How do you grip a surface that puts positive charge right beside exposed grease? This site on HPr kinase from Alphaproteobacteria has arginines and a histidine on one side and a patch rich in methionine on the other, so a binder faces two kinds of chemistry at once.

The target, possibly a single domain of the protein: MNEFQANGGSNGSHNGGAGNGADGGDGALRRELQIVNKRGLHARASAKFVMLAETFEADITVSRCGETVGGTSIMGLMMLAAAPGTSIEIAASGPQAQEAMEALSALVADRFGEGE

The starting design, a 92-residue minibinder: NRRRRRRNRRNKKIIRVYRDKLVDMIEHLEELKEEKGLAKDPDWIIIYGSLLILLKYVEKLRASDADDLQQQFERLQEKYNFVKNQYEDFTQ

Modelled complex:
């Protein structure tokens, strides 16, 4: 039995640090999210992301394939061209960084509220 | 001072309203592109690009500078309606 079994992170319900990919060296929380809605970061999905992100006192950026855009720029998000099955990285810093990260992660996982 | 704060709150709401309207128009043109195969249609390309340019402008717009936004939006909405009507009214 090797140590590479995926045991160490699966704590069920007993760890409050769920979902954090913290530590980018700049004090920002970072998390990679997979795009699971059918249309990816189209105009309405990008708008939903931005509308949620701007409710938090947090600095949000989003990256894909070496390109980084502001998490409060609808046009920027659309230009990342994140299709279904691709991943984005969210970086959050500031007083509400943790809350923003959790809410934005949930939005992406919920397919931006789209049925598909 | 109180008047300035009230006008800035009003202008921030106006900016959000036009941002949301632009998103809806952009989304509709994306749907038309897929439904009607318009990726190479010159009118579609020009209006879609213009909507994106205005969206970029609106995202950077300060509340103090919002007074001419309605006029810019109305001019572009007229062009959008022209493109929309070309592709929708013959199916009735």
């Amino acid at each position: 039995m090797n140590e590479f079994q995926a045991n160490g992170g699966s704590n069920g319900s007993h760890n409050g640090g769920a979902g954090n990919g913290a530590d980018g060296g700049d004090g920002a929380l970072r998390r990679e999210l997979q795009i699971v809605n059918k249309r990816g970061l189209h105009a309405r999905a990008s708008a939903k992301f931005v509308m949620l992100a701007e409710t938090f006192e947090a600095d949000i950026t989003v990256s894909r394939c070496g390109e980084t855009v502001g998490g409060t720029s609808i046009m920027g998000l659309m230009m990342l061209a994140a299709a279904p099955g691709t991943s984005i990285e969210i970086a959050a810093s500031g007083p509400q960084a943790q809350e923003a990260m959790e809410a934005l992660s949930a939005l992406v996982a919920d397919r931006f509220g789209e049925g598909e | 001072n109180r008047r300035r704060r009230r006008r800035n709150r009003r202008n921030k709401k106006i900016i959000r309203v036009y941002r949301d309207k632009l998103v809806d128009m952009i989304e509709h043109l994306e749907e038309l592109k897929e439904e009607k195969g318009l990726a190479k249609d010159p009118d579609w390309i020009i209006i879609y690009g213009s909507l994106l340019i205005l969206l970029k402008y609106v995202e950077k717009l300060r509340a103090s500078d919002a007074d001419d936004l309605q006029q810019q939006f109305e001019r572009l909405q007229e062009k959008y309606n022209f493109v929309k009507n070309q592709y929708e009214d013959f199916t009735q």

Every structure and outcome here is predicted, not measured.

At the start, the binder's first helix sets Glu27 and Glu30 against the target's arginines, Val23 and Ile26 against its Ala43, and Arg19 against its Glu54. The second helix brings Leu52, Leu55, Lys56 and Glu59 to the target's stretch from Ser73 to Met78. All swaps are made in the binder, each round starting from the baseline, the best design so far.

## Round 1: Position 90

Q: What does Phe90 to Ile do?

A: It underperforms in silico. Neither side chain at this loop position holds a steady contact with the target, yet the binder shifts and its Val23 leaves target Ala43. The contacts do not explain that shift.

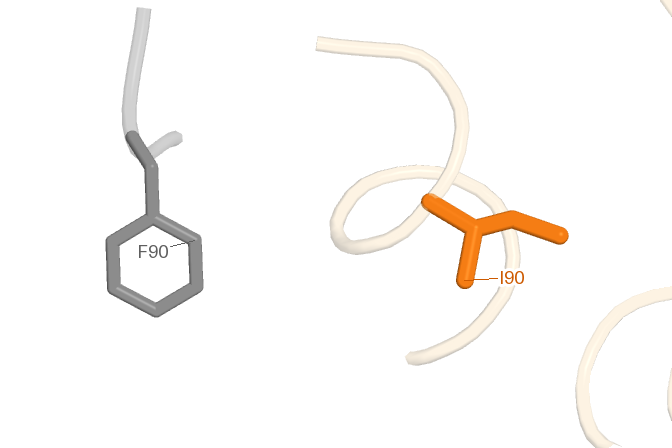
Phe90 to Ile, with the old binder overlaid on the new pose: old side chain gray, new one orange, and target residues, blue in other close-ups, too distant to draw. Throughout, dashed lines are the polar contacts of just the one model drawn; the text counts only contacts that most of the models share.

## Round 2: Positions 27, 55 and 59

Q: How do Glu27 to Pro, Leu55 to Tyr and Glu59 to Gly fare together?

A: They are expected to hurt badly, and no reliable complex emerges. Glu27 had formed salt bridges with target Arg39 and Arg44, while Leu55 and Glu59 met target Ile74 and Met75. Proline and glycine also tend to destabilize helices, so there are several suspects.

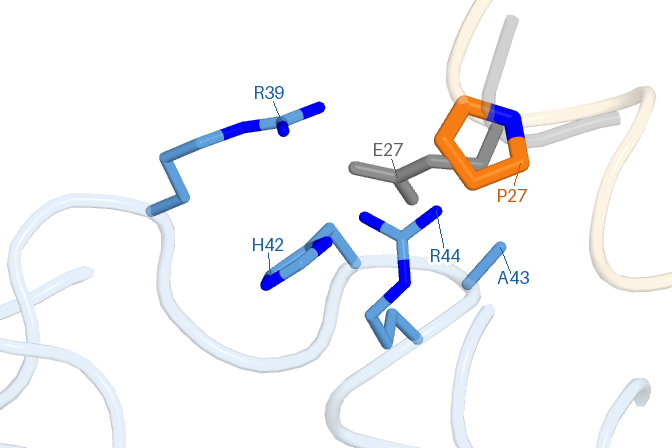
Glu27 to Pro, overlaid on the earlier pose, with target Arg39, His42, Ala43 and Arg44.

## Round 3: Position 30

Q: What about Glu30 to Val, in the first helix?

A: This swap underperforms in silico. Glutamate forms a salt bridge with target Arg39, which valine only grazes, and binder Ile26 loses its contact with target Ala43. The missing charge pair is a likely cause.

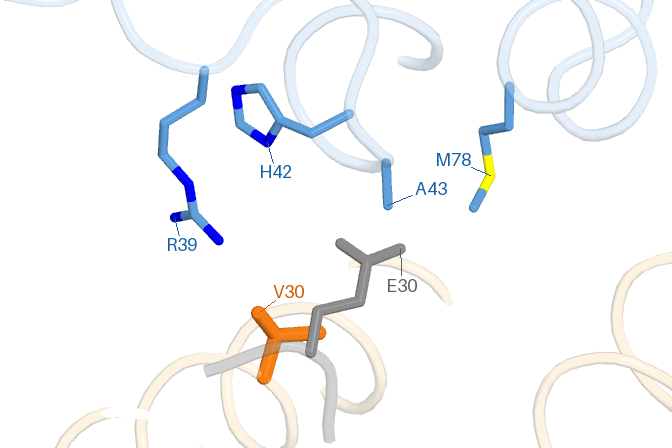
Glu30 to Val, with target Arg39, His42, Ala43 and Met78.

## Round 4: Position 59

Q: What follows from Glu59 to Leu, in the second helix?

A: The design underperforms severely in silico and cannot be placed with confidence. Glu59 had hydrogen-bonded to target Ser73 and the backbone of target Ile74 and Met75, where a helix begins. Exposed backbone NH groups at a helix start suit a carboxylate, and leucine presumably falls short because its side chain accepts no hydrogen bonds.

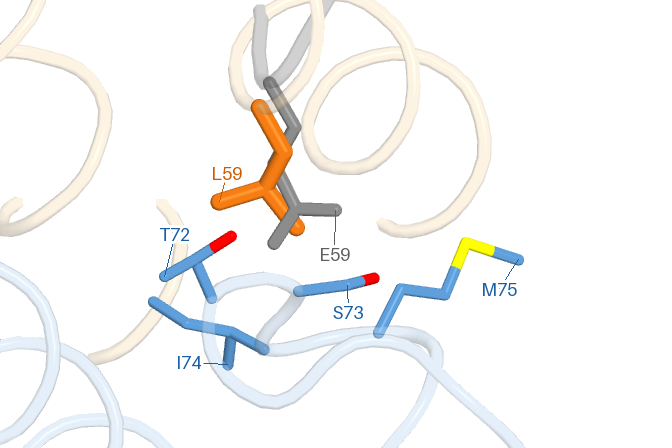
Glu59 to Leu, overlaid on the earlier pose, with target Thr72, Ser73, Ile74 and Met75.

## Round 5: Positions 27, 31 and 56

Q: What happens with Glu27 to Lys, Glu31 to Asp and Lys56 to Arg?

A: The trio is expected to hurt greatly, leaving the binding mode uncertain. The swaps at 31 and 56 preserve charge, but Lys27 puts a positive group where an acid had paired with target Arg39 and Arg44. Repulsion is plausible, though that swap is not tested alone.

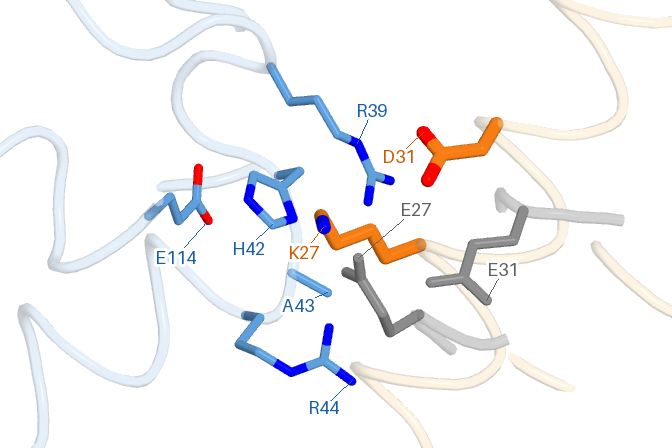
Glu27 to Lys and Glu31 to Asp, overlaid on the earlier pose, with target Arg39, His42, Arg44 and Glu114.

## Round 6: Positions 48, 52 and 56

Q: How does the second helix take Tyr48 to His, Leu52 to Ile and Lys56 to Glu?

A: The variant underperforms by a wide margin in silico, with no dependable placement. In the baseline, Leu52 rests on target Met75 and Met78, Lys56 leans on the former and Tyr48 brushes the latter. Changing shape and polarity together may spoil this cover over the methionines.

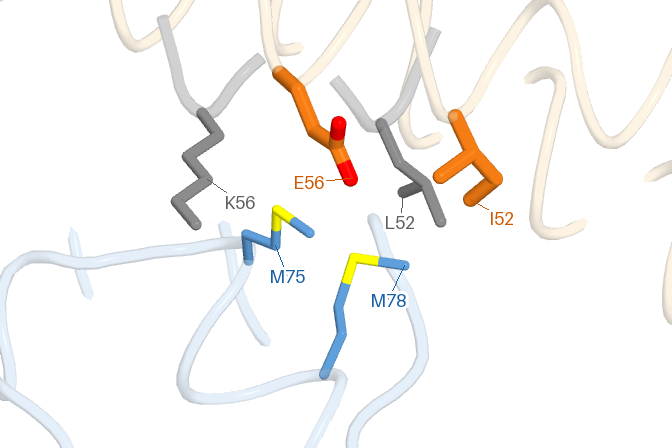
Leu52 to Ile and Lys56 to Glu, overlaid on the earlier pose, with target Met75 and Met78.

## Round 7: Position 27

Q: What does Glu27 to Leu do on its own?

A: It is expected to hurt a great deal, and no convincing complex forms. Leucine suits a helix but cannot replace the salt bridges to the target's arginines, or the hydrogen bonds to its His42 and Arg44 backbone. This suggests that the polar network itself matters.

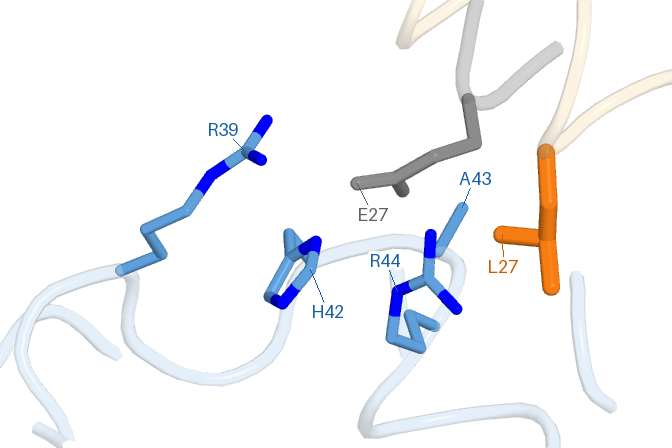
Glu27 to Leu, with target Arg39, His42, Ala43 and Arg44.

## Round 8: Position 59

Q: How does Glu59 to Met compare with the baseline?

A: It underperforms heavily in silico. The binder sits differently, and Met59 finds no lasting partner. Methionine is long and unbranched, so the problem is probably the lost hydrogen bonds around target Ser73 more than reach.

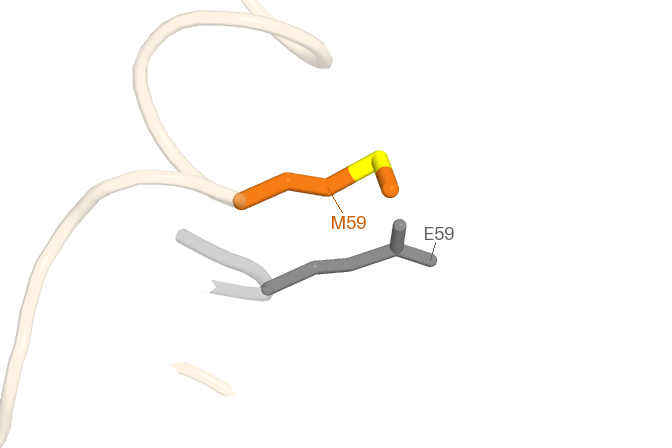
Glu59 to Met, with the old binder overlaid on the new pose and no target residue near enough to draw.

## Round 9: Position 31

Q: What comes of Glu31 to Lys, in the first helix?

A: It outperforms the baseline in silico and is carried forward. Glu31 only skimmed target Arg39 and Arg44, whereas Lys31 lies against Arg39 despite their like charges. Elsewhere, target Arg44 gains a salt bridge from binder Asp20 and packing from binder Val23, which may outweigh the repulsion.

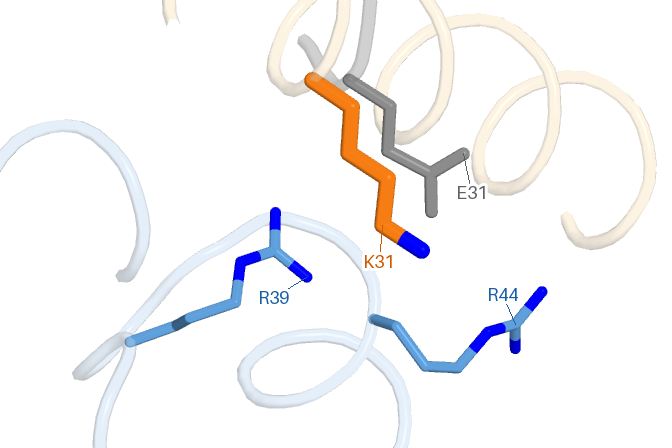
Glu31 to Lys, with target Arg39 and Arg44.

## Round 10: Positions 1, 27 and 31

Q: What happens with Asn1 to Ser, Glu27 to Asp and Lys31 back to Glu?

A: The set is expected to help, and it becomes the baseline. The shorter Asp27 keeps the polar links to target Arg39, His42 and the Arg44 backbone, and now nestles against target Ala43. Glu31 turns a like-charge encounter with target Arg39 into a salt bridge, while position 1 makes no steady contact. Either acid could contribute, and neither is isolated.

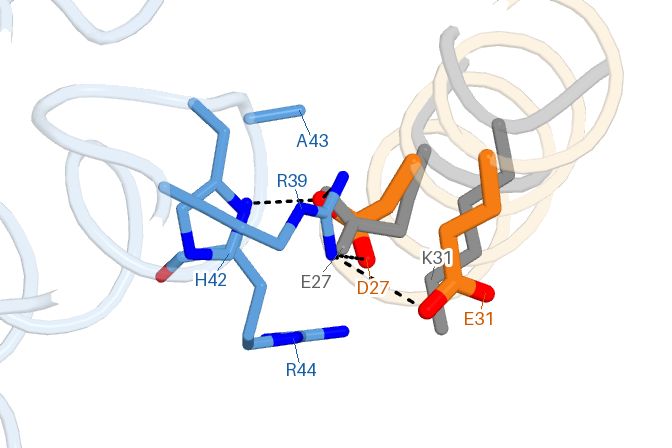
Glu27 to Asp and Lys31 to Glu, with target Arg39, His42, Ala43 and Arg44.

## Round 11: Positions 3, 28 and 89

Q: How do Arg3 to Ala, His28 to Tyr and Asp89 to Glu fare?

A: Together they underperform sharply in silico. None of these positions engages the target steadily, before or after. Binder Asp27 loses its packing against target Ala43, but the contacts hardly explain so large a drop.

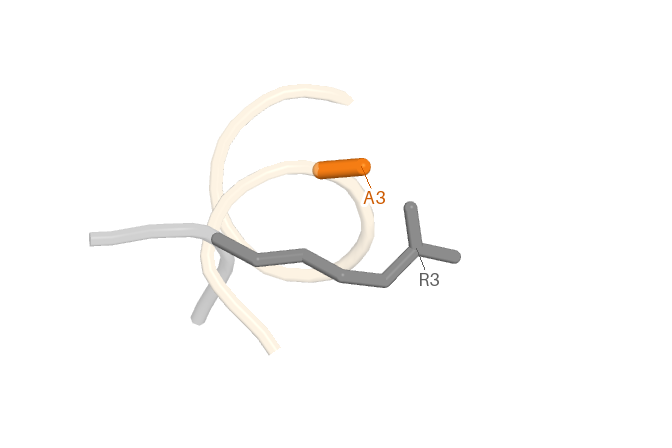
Arg3 to Ala, with the old binder overlaid on the new pose and no target residue within drawing range.

## Round 12: Positions 16, 30 and 59

Q: What about Arg16 to Lys, Glu30 to Leu and Glu59 to Leu?

A: These swaps are expected to hurt severely, and the binder adopts another pose. Position 30 loses target Arg39 and the Ala43 backbone, and position 59 loses its hydrogen bonds around target Ser73. Position 16 has no steady partner either way. The result fits rounds 3 and 4, where removing each acid alone was costly.

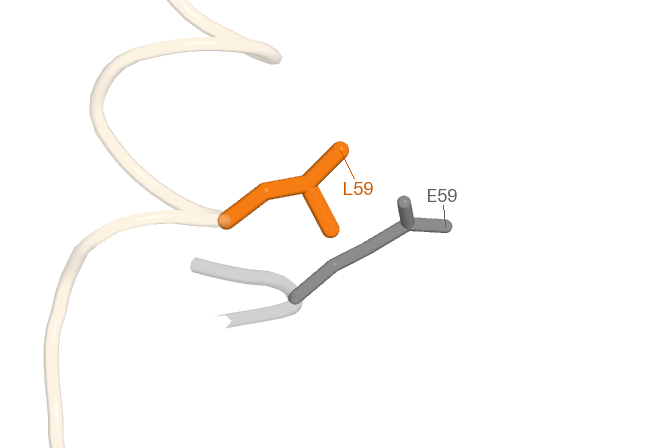
Glu59 to Leu, with the old binder overlaid on the new pose and no target residue close enough to show.

## Round 13: Position 20

Q: What does Asp20 to Leu do in the first helix?

A: In silico, it underperforms by a lot. Asp20 holds target Arg44 through a salt bridge and a backbone hydrogen bond, while leucine settles against target Met51 instead. The new greasy contact apparently cannot repay that loss.

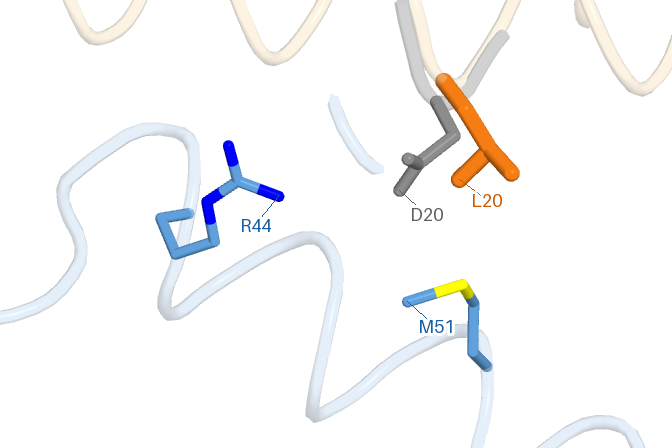
Asp20 to Leu, with target Arg44 and Met51.

## Round 14: Positions 56, 70 and 89

Q: What follows from Lys56 to Ser, Gln70 to Glu and Asp89 to Glu?

A: The combination is expected to hurt badly. Position 56 only brushes target Met75 before and after, and the other two make no steady contact. Binder Leu55 gains packing with that methionine, but Val23 and Asp27 lose target Ala43, and Val23 also loses target Ile74. The first helix may sit less snugly, though no single swap can be blamed.

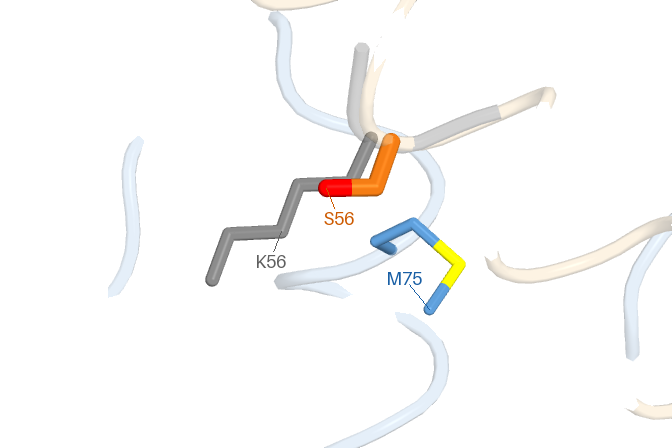
Lys56 to Ser, with target Met75.

## Round 15: Position 20

Q: How does Asp20 to Ala fare?

A: It underperforms in silico, though less than leucine does. Alanine gives up target Arg44 and finds nothing in its place. Both replacements remove the charge, which points to the salt bridge as the useful feature.

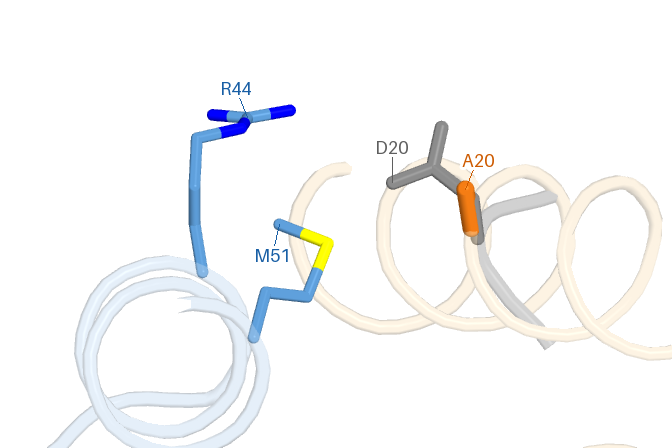
Asp20 to Ala, with target Arg44 and Met51.

## Round 16: Positions 19, 27 and 30

Q: What comes of Arg19 to Trp, Asp27 to Asn and Glu30 to Arg?

A: They are expected to hurt greatly, and no trustworthy pose remains. Arg19 had paired with target Glu54, and both acids with target Arg39. Removing those pairings while adding positive charge near an arginine probably undoes the electrostatic match.

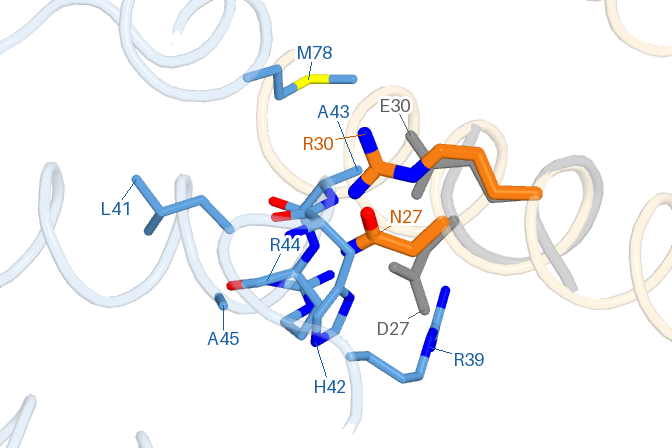
Asp27 to Asn and Glu30 to Arg, overlaid on the earlier pose, with target residues including Arg39, His42, Ala43 and Arg44.

## Round 17: Positions 14, 27 and 40

Q: What happens with Ile14 to Lys, Asp27 to Glu and Lys40 to Asp?

A: The design underperforms heavily in silico. Glu27 bridges target Arg39 and Arg44 but lacks aspartate's packing against target Ala43, and binder Glu31 no longer packs against Arg39. The longer acid may fit less well, although the other two swaps could matter even without steady target contacts.

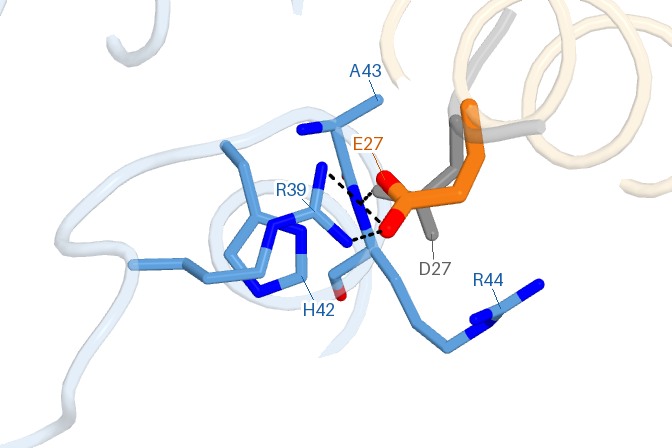
Asp27 to Glu, with target Arg39, His42, Ala43 and Arg44.

## What this target wants

The best design overall comes from round 10: SRRRRRRNRRNKKIIRVYRDKLVDMIDHLEELKEEKGLAKDPDWIIIYGSLLILLKYVEKLRASDADDLQQQFERLQEKYNFVKNQYEDFTQ

It far outperforms the start in silico, with a confidently predicted interface. Because position 31 returns to glutamate, the only net swaps are Asn1 to Ser and Glu27 to Asp.

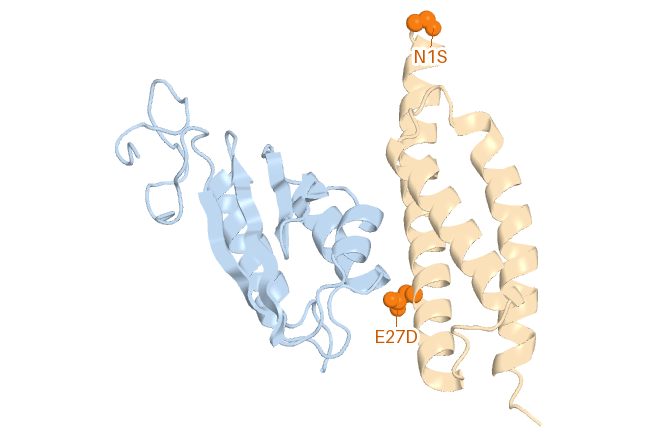
The final complex, with the target pale blue, the binder pale orange and the side chains that differ from the start as orange spheres.

The predictions favor an acidic face on the binder's first helix: Asp20 and Asp24 for target Arg44, and Asp27, Glu30 and Glu31 for target Arg39. Position 27, which also hydrogen-bonds to target His42, appears to need a carboxylate, perhaps preferably the shorter one. Position 31 is more forgiving, since lysine is also accepted. On the second helix, the predictions favor Glu59 as a polar anchor at target Ser73 and the backbone just beyond it.

Between these anchors, the modelled binder lays nonpolar Val23 and Ile26 over target Ala43, and Leu52 and Leu55 over target Met75 and Ile74, while its Arg19 pairs with target Glu54. None of these is varied alone, so their roles are less certain.

Above all, the predictions favor keeping the acids at binder positions 20, 27, 30 and 59, avoiding hydrophobic replacements there, and never assuming that a swap away from the interface is harmless.